The binder covers a patch of the target where several loops surround a few strands. The strands contribute charged and polar side chains, including two arginines, while the loops mix polar groups with hydrophobic ones. The target is an F5/8 type C domain-containing protein from Pedobacter, possibly a single domain of it, and the binder is a 63-residue minibinder with three helices.

Target sequence: MKKTLLTAALVAALFSAKAQVFTETLGTVTANTKVADHDAAKGFANTGKLKFSGSAEVQMQGSSADKYSTATGSASGGANLRFANVAETDFVISGINTSNVNNPVVGFGILKGPNSSNGAELVVEYSTDGKTWFALKYPLLPTGEGTGLVWNYRETSAVPKAEKLSIRFRQTGNFVVFRVDDIAIVSKG

Starting binder: SDDDDKDEDAEEAKKMIAAGASEKEVAVFYARRNYERDKKHMGGRDPKDLKKEYEYDLAQIAA

In silico complex, binder last:
């Protein structure tokens, strides 16, 4: 019994301890809140486990609730990130460990303001050293009548396995407001 | 700057709360501030798109 329990515990611990898969739901706010202030208030679902920075703003308006399904569940609702139509508005999650995640990608909810955008102005990038950033690809958003102010779910091309990965969402244009929610590392097996 | 505007918005929201404003009233204030800031950065955007984004925010607050 002791050997069987120890062996089972070791195997379970190995499987449990290997992967860092997370979803960041952004919590809730009662005010338009700077990322640094939200982190200081311990408002992110992953505060203390991960690091958060950037010039995007945490807001309650335009909630994702019931608007899409993620690979890991439903849209969270609550707060979301707003990327103003100002180039280089960004949001960074740092300290992600994907070293034991099979085929990791970034999953996220995204909303664009205007019908005319295909979403290309919001880039998703990764870094393993905080200095050099590499673009991730994700399917463009539909354009045309009725396509603005609609939440979509997207997954990126693969990120590397790394012990310290950063993910950046970055506004590159001056025309489109974006909202983002439910940022996750998703294992594609 | 936009950061200065956001700091001023936060101070105004604190005053509104101290004066008894509801969560919805504060949310409407912030939605208006988003809209006013977007207008400063129109960059060739259609003004009707900015207004639709504001109306979307208001509709979400009212629900």
């Amino acid at each position: 019994m002791k050997k069987t329990l120890l062996t089972a515990a070791l195997v379970a611990a190995l499987f449990s301890a290997k992967a860092q898969v997370f979803t960041e739901t952004l919590g809730t706010v009662t005010a338009n809140t700077k990322v640094a202030d939200h982190d200081a208030a311990k408002g992110f679902a992953n505060t203390g486990k991960l690091k958060f920075s950037g010039s995007a703003e945490v807001q309650m308006q335009g909630s994702s609730a019931d608007k899409y399904s993620t690979a890991t569940g439903s849209a969270s609702g609550g707060a979301n990130l707003r990327f103003a139509n100002v180039a280089e508005t960004d949001f960074v999650i740092s300290g992600i460990n994907t070293s034991n995640v099979n085929n990791p990608v970034v999953g996220f909810g995204i909303l664009k303001g205007p019908n005319s955008s295909n979403g290309a102005e919001l880039v998703v990038e990764y870094s393993t050293d905080g200095k050099t950033w590499f673009a991730l690809k994700y399917p463009l958003l539909p354009t045309g009548e009725g396509t603005g102010l609609v939440w979509n779910y997207r997954e990126t091309s693969a990120v590397p396995k790394a012990e310290k990965l950063s993910i950046r969402f970055r506004q590159t244009g001056n025309f489109v407001v974006f909202r983002v929610d439910d940022i996750a590392i998703v294992s594609k097996g | 700057s936009d950061d200065d505007d956001k700091d001023e918005d936060a101070e105004e929201a604190k005053k509104m709360i101290a004066a008894g404003a509801s969560e919805k009233e504060v949310a409407v204030f912030y939605a208006r501030r988003n809209y006013e800031r977007d207008k400063k950065h129109m960059g060739g955007r259609d003004p009707k798109d900015l207004k639709k984004e504001y109306e979307y925010d208001l509709a979400q607050i009212a629900a």

All structures here are computed, and each outcome reflects a prediction about the interface, not a measured affinity.

At the start, the binder's first helix reaches target K34 and E57. Its second runs past target A31, N32, Q59, R82 and N85, and its third lies along target Q61, P114, L149 and R179. Each step makes one or more substitutions in the reference, the best binder so far, and they are carried forward only if the variant improves on it.

## Step 1: E23Q

Binder E23, in the second helix, has no steady contact with the target. With glutamine in its place, predicted affinity increases, and the variant becomes the reference. Q23 packs against target T30. The two side chains are nearly the same size, so the likely advantage is that a neutral amide is easier to withdraw from water than a carboxylate.

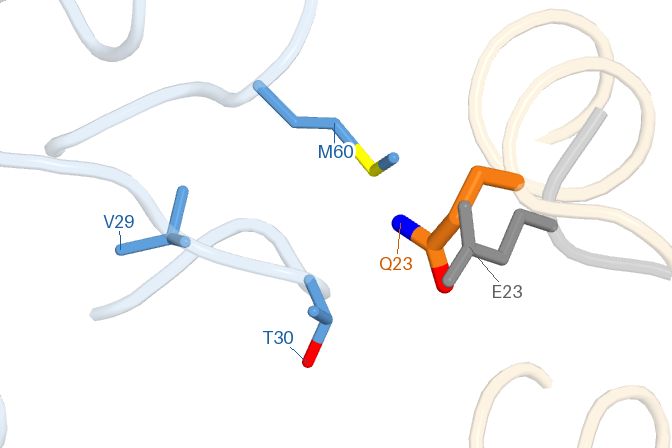
E23Q beside target V29, T30 and M60, with the old side chain in gray, the new one in orange and target residues in blue. These views use one predicted model apiece and draw its polar contacts as dashes; the description keeps to bonds found in a majority of the models.

## Step 2: Y30R/Y56R

Binder Y30, in the second helix, rests on target A31 and N32, while Y56, in the third, rests on target G62, L111 and L149. Predicted affinity decreases sharply, and the model cannot place the variant with confidence. Flexible, charged arginines may be poor replacements for flat rings on these uncharged surfaces, though the two effects cannot be separated.

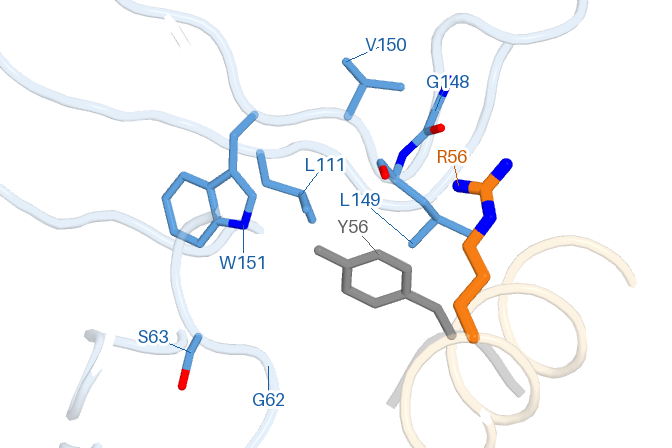
Y56R overlaid on the reference pose, near target G62, L111 and L149.

## Step 3: Y30K/D38E

This step pairs a different replacement for Y30, the ring on target A31 and N32, with a longer acid at binder D38, which forms a salt bridge from the second helix to target R82. The variant is predicted to bind far more weakly, again without a reliable pose. Lost ring packing, a misplaced carboxylate or both could be responsible.

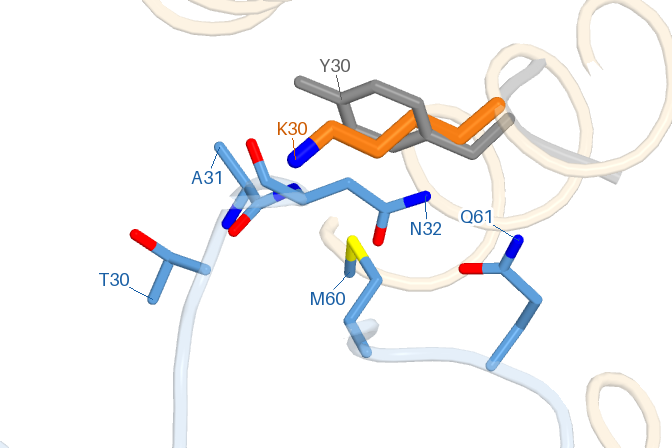
Y30K overlaid on the reference pose, near target A31, N32 and Q61.

## Step 4: V26L/G43M

Binder V26, in the second helix, grazes target T30, and G43, in the following loop, grazes target N174 and F175. Enlarging both brings a large decrease in predicted affinity. L26 finds no steady partner, and M43 only brushes target F175. These contacts do not explain the loss, although the binder's loop may need the backbone freedom of glycine.

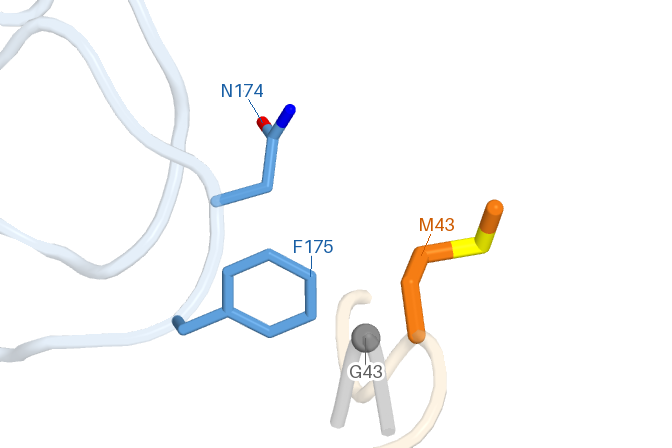
G43M beside target N174 and F175.

## Step 5: Q60E

Binder Q60, late in the third helix, makes slight contact with target S63. Predicted affinity is essentially unchanged, so the reference stays. E60 skims target S63 and K67, and binder R45 gains packing on target N85. The acid forms no salt bridge with the lysine, which may be why the charge adds little.

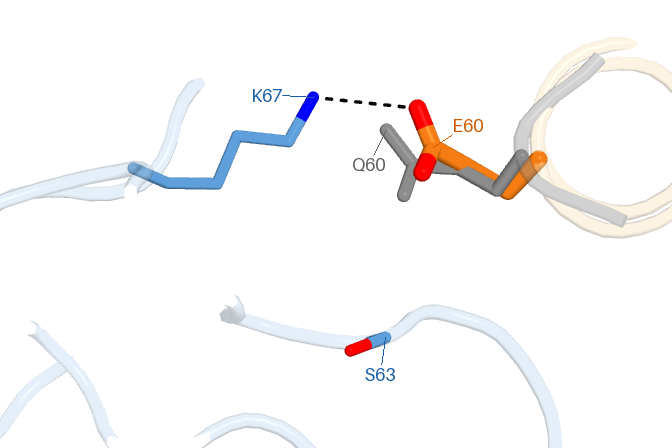
Q60E beside target S63 and K67.

## Step 6: Q23R

The recently introduced Q23 packs on target T30. The arginine variant is predicted to bind more weakly, although R23 packs on the same threonine. Glutamine has now outperformed both an acid and a base here, which suggests that the site suits an uncharged side chain.

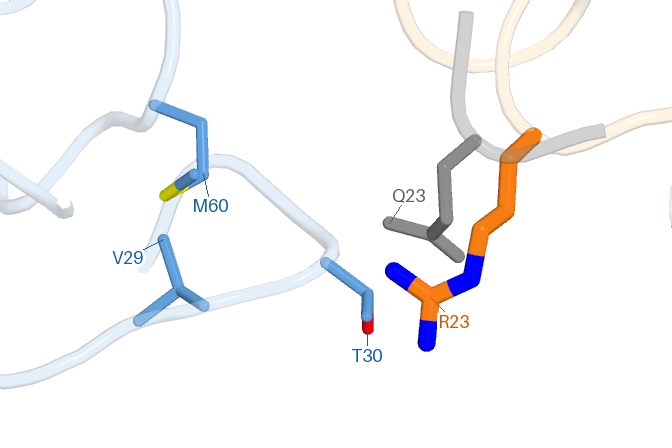
Q23R beside target V29, T30 and M60.

## Step 7: D49W

Binder D49, in the third helix, lies against target P114. Predicted affinity increases, and tryptophan joins the reference. W49 spreads over target G113, P114, F175, V176 and V177, a largely nonpolar patch that should suit a broad ring much better than a small acid.

Other contacts rearrange too. Binder M42 now packs on target F175, the D38 backbone hydrogen-bonds to target N85, and H41 bonds to N85 through its side chain instead of its backbone. Binder Q23 loses its packing on target T30, and R45 its hydrogen bond to the target F175 backbone.

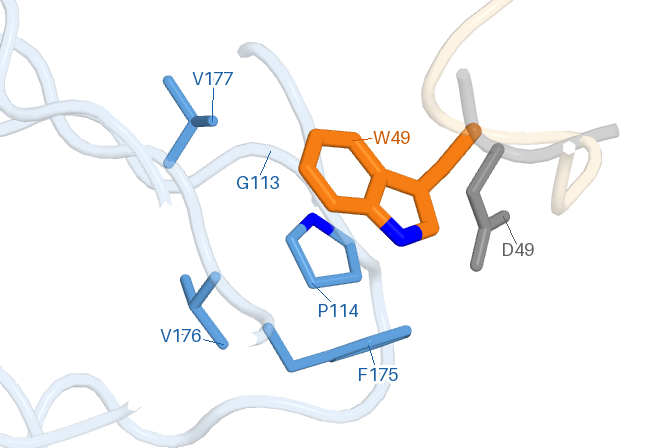
D49W among target G113, P114, F175, V176 and V177.

## Step 8: H41L

Near the end of the second helix, binder H41 hydrogen-bonds to target N85 and packs on N85 and V86. Leucine decreases predicted affinity. It keeps the packing on V86, but its side chain cannot hydrogen-bond, and binder D38 also loses its backbone bond to N85. A new bond from binder D57 to the target G62 backbone apparently does not compensate.

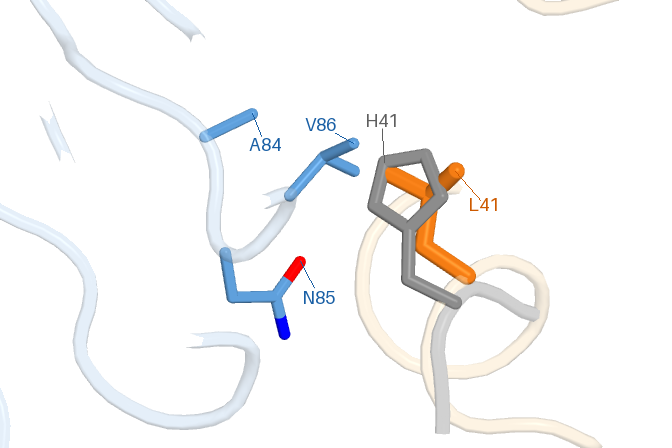
H41L beside target A84, N85 and V86.

## Step 9: Y30K

Binder Y30, packed on target A31 and N32, is now changed alone. The result is predicted to bind much more weakly. K30 still packs on both residues and even hydrogen-bonds to the N32 backbone, but the pose shifts. Binder N34 loses its hydrogen bonds to target N32 and Q59 and its packing on R82. The rigid ring probably helps seat the helix so that N34 can reach these partners.

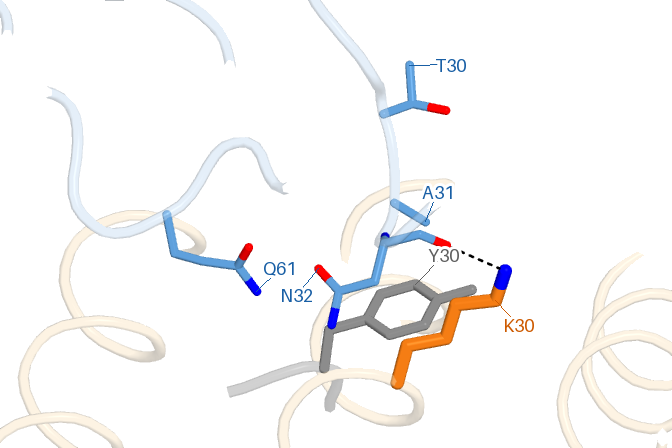
Y30K beside target T30, A31, N32 and Q61.

## Step 10: D38Q

Besides its salt bridge to target R82, binder D38 packs on target N85 and bonds to it through the backbone. Predicted affinity decreases steeply with glutamine. Q38 packs on target N85 and V177 but offers R82 only a hydrogen bond, and binder Q60 loses its contacts with target G62. The missing charge is a likely cause, though the extra length may also matter.

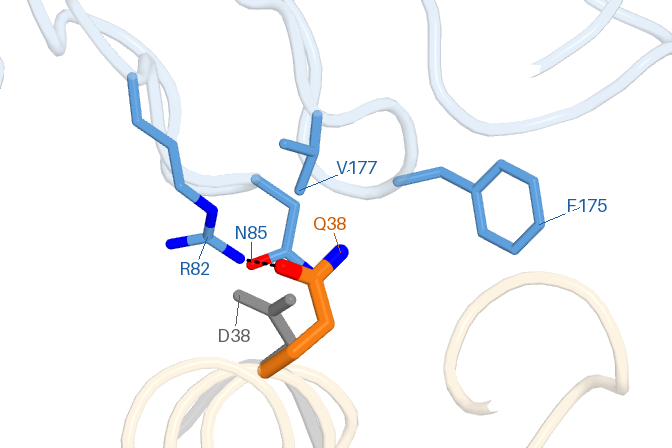
D38Q among target R82, N85, F175 and V177.

## Step 11: Y30P

Here proline replaces the binder ring that covers target A31 and N32. There is a large decrease in predicted affinity, and no dependable pose emerges. Proline lacks both the broad face of tyrosine and a backbone NH, so it may disrupt the second helix as well as the packing.

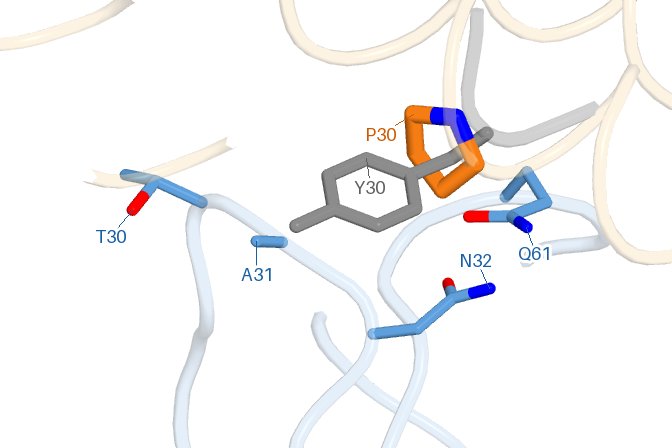
Y30P with target T30, A31, N32 and Q61.

## Step 12: A31E/D38A

Binder A31, in the second helix, just reaches target Q61, while D38 engages target R82 and N85. Together the substitutions are predicted to make the design bind far more weakly. E31 packs on and hydrogen-bonds to target Q61, and A38 keeps the backbone bond to N85. The salt bridge disappears, however, as do the contacts of binder Q60 with target G62 and S63. Losing the charge at 38 fits step 10, but E31 could contribute too.

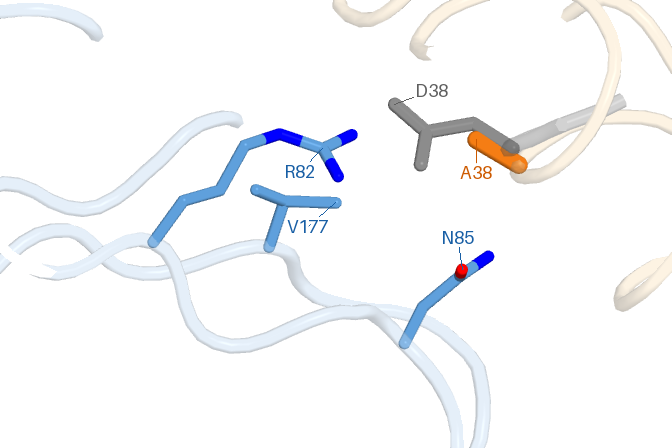
D38A near target R82, N85 and V177.

## Step 13: M42P

Binder M42 closes the second helix and packs on target F175. With proline, predicted affinity decreases greatly. P42 has no lasting target contact and the pose shifts, separating binder H41 from target N85 and V86 and breaking the D38 backbone bond to N85. Proline probably distorts the helix end while also removing a hydrophobic contact.

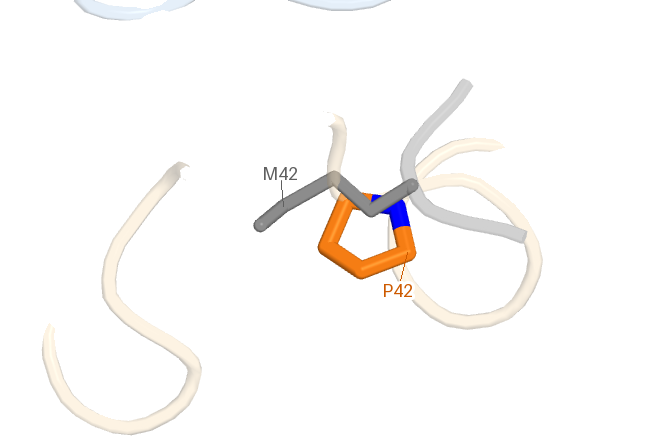
M42P with the old binder overlaid on the new pose and no target residue close enough to draw.

## Step 14: A27R/Q60E

The backbone of binder A27, in the second helix, hydrogen-bonds to target Q61. In the current reference, binder Q60 packs on target G62 and bonds to the backbones of G62 and S63. This variant is predicted to bind more tightly, and both substitutions are carried forward.

R27 and E60 keep those hydrogen bonds, while the packing on G62 is lost, so the contacts offer no clear explanation. Q60E alone made little difference in step 5, but that was on an earlier reference, and neither substitution can be given the credit.

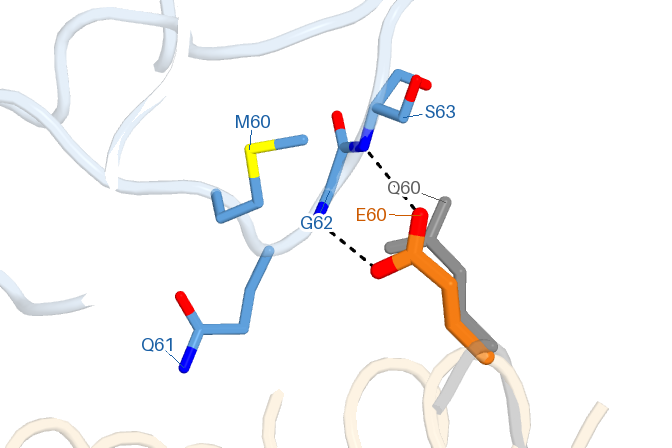
Q60E beside target M60, Q61, G62 and S63.

## Step 15: K6R

In the first helix, binder K6 packs on target K34 and E57. Arginine produces a large decrease in predicted affinity. Yet R6 retains the packing on K34, forms a salt bridge with E57 and hydrogen-bonds to the target S55 backbone. These contacts leave the result unexplained, a reminder that added bonds need not improve a design.

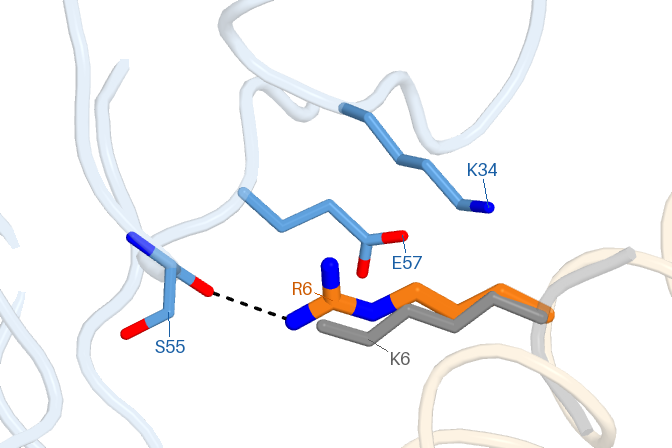
K6R beside target K34, S55 and E57.

## Step 16: Y30L/I61E

Binder Y30 lies on target A31 and N32, and I61, near the end of the third helix, lightly touches target Q61. The double variant is predicted to bind much more weakly. L30 packs on the same residues as tyrosine, and E61 grazes target S63.

Binder R27 gains packing on target Q61, and Y56 on target G62 and L111. Meanwhile binder K6 loses packing on target K34, D38 loses packing on target N85, and E60 loses its bond to the target G62 backbone. Leucine may be an inadequate stand-in for the ring, but I61E could share the blame.

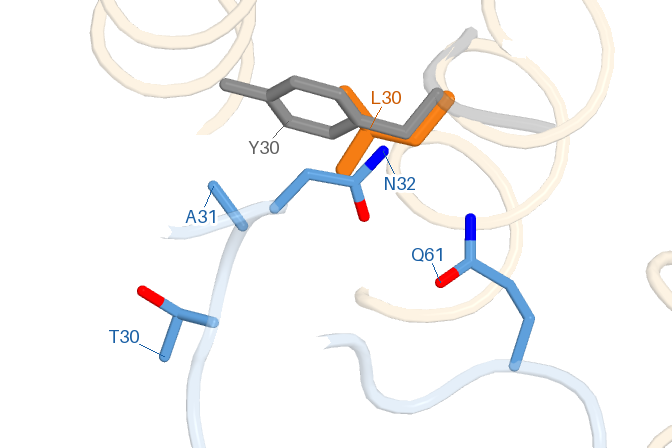
Y30L beside target T30, A31, N32 and Q61.

## Step 17: D7E

Binder D7 forms a salt bridge from the first helix to target K34. When the acid is lengthened, predicted affinity decreases. E7 hardly reaches K34, and binder K6 loses its packing there, though K6 gains a salt bridge to target E57 and Y56 gains packing on target G62. The shorter aspartate seems to position the charge better.

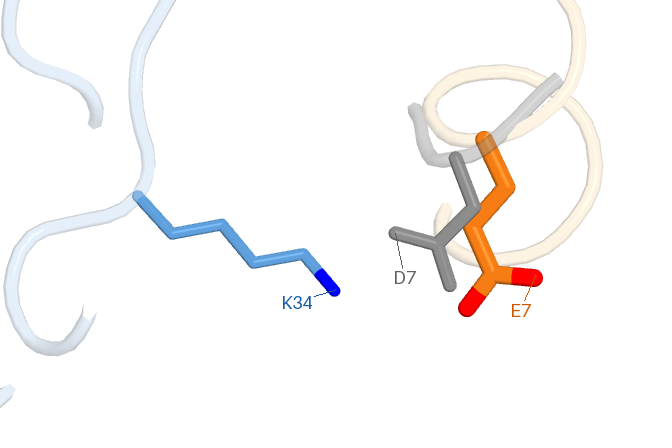
D7E beside target K34.

## Step 18: I61G

Binder I61 has only a glancing contact with target Q61. The glycine variant is predicted to bind more weakly. G61 makes no steady contact, binder E53 loses its salt bridge to target R179, and E60 its bond to the target G62 backbone. Binder E53 does gain packing on target V177, and Y56 on target G62 and L111. Glycine may loosen the third helix, so even a peripheral residue can matter.

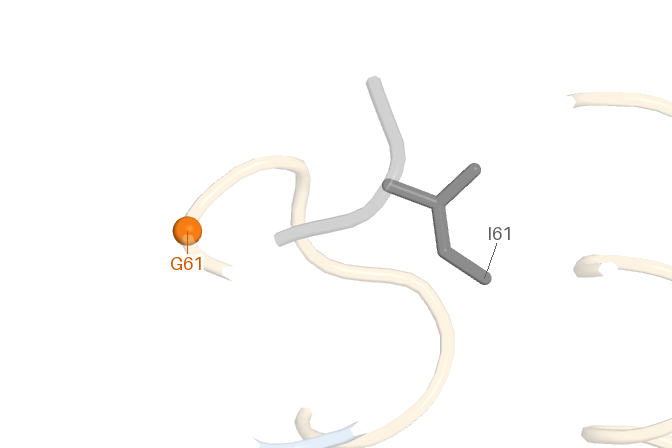
I61G with the old binder overlaid on the new pose and no target residue close enough to draw.

## What the predictions favor

The best design is the reference from step 14, carrying E23Q/A27R/D49W/Q60E. It is predicted to bind far more tightly than the starting binder, and its interface is modelled with confidence.

Final binder: SDDDDKDEDAEEAKKMIAAGASQKEVRVFYARRNYERDKKHMGGRDPKWLKKEYEYDLAEIAA

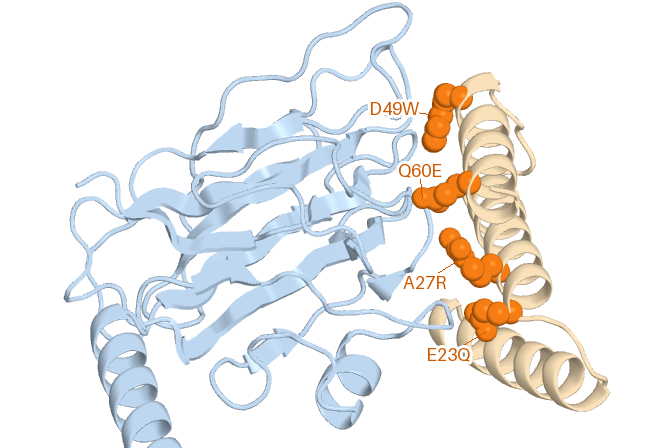
The whole final complex, with the target pale blue, the binder pale orange and side chains that differ from the start as orange spheres.

Along the second helix, the predictions favor a neutral Q23 against target T30 and a tyrosine at 30 over target A31 and N32. They also favor an aspartate at 38 paired with target R82, and a histidine at 41 that hydrogen-bonds to target N85. The target's hydrophobic loop patch, from P114 across to F175 and V177, suits a large ring at binder position 49, with M42 also on F175. At the first helix, K6 and D7 fare better beside target E57 and K34 than their larger relatives of the same charge.

In the final model, binder N34 bonds to target N32 and Q59, E53 pairs with target R82 and R179, D57 also pairs with R179, and Y56 packs on target L149. None of these is varied alone, and R27 and E60 are supported only as a pair.

The predictions argue against a charge at binder position 23, removing the charge at 38, or replacing the ring at 30. They also disfavor proline at 30 or 42 and glycine at 61, where it probably weakens the helices that hold the contacting side chains in place.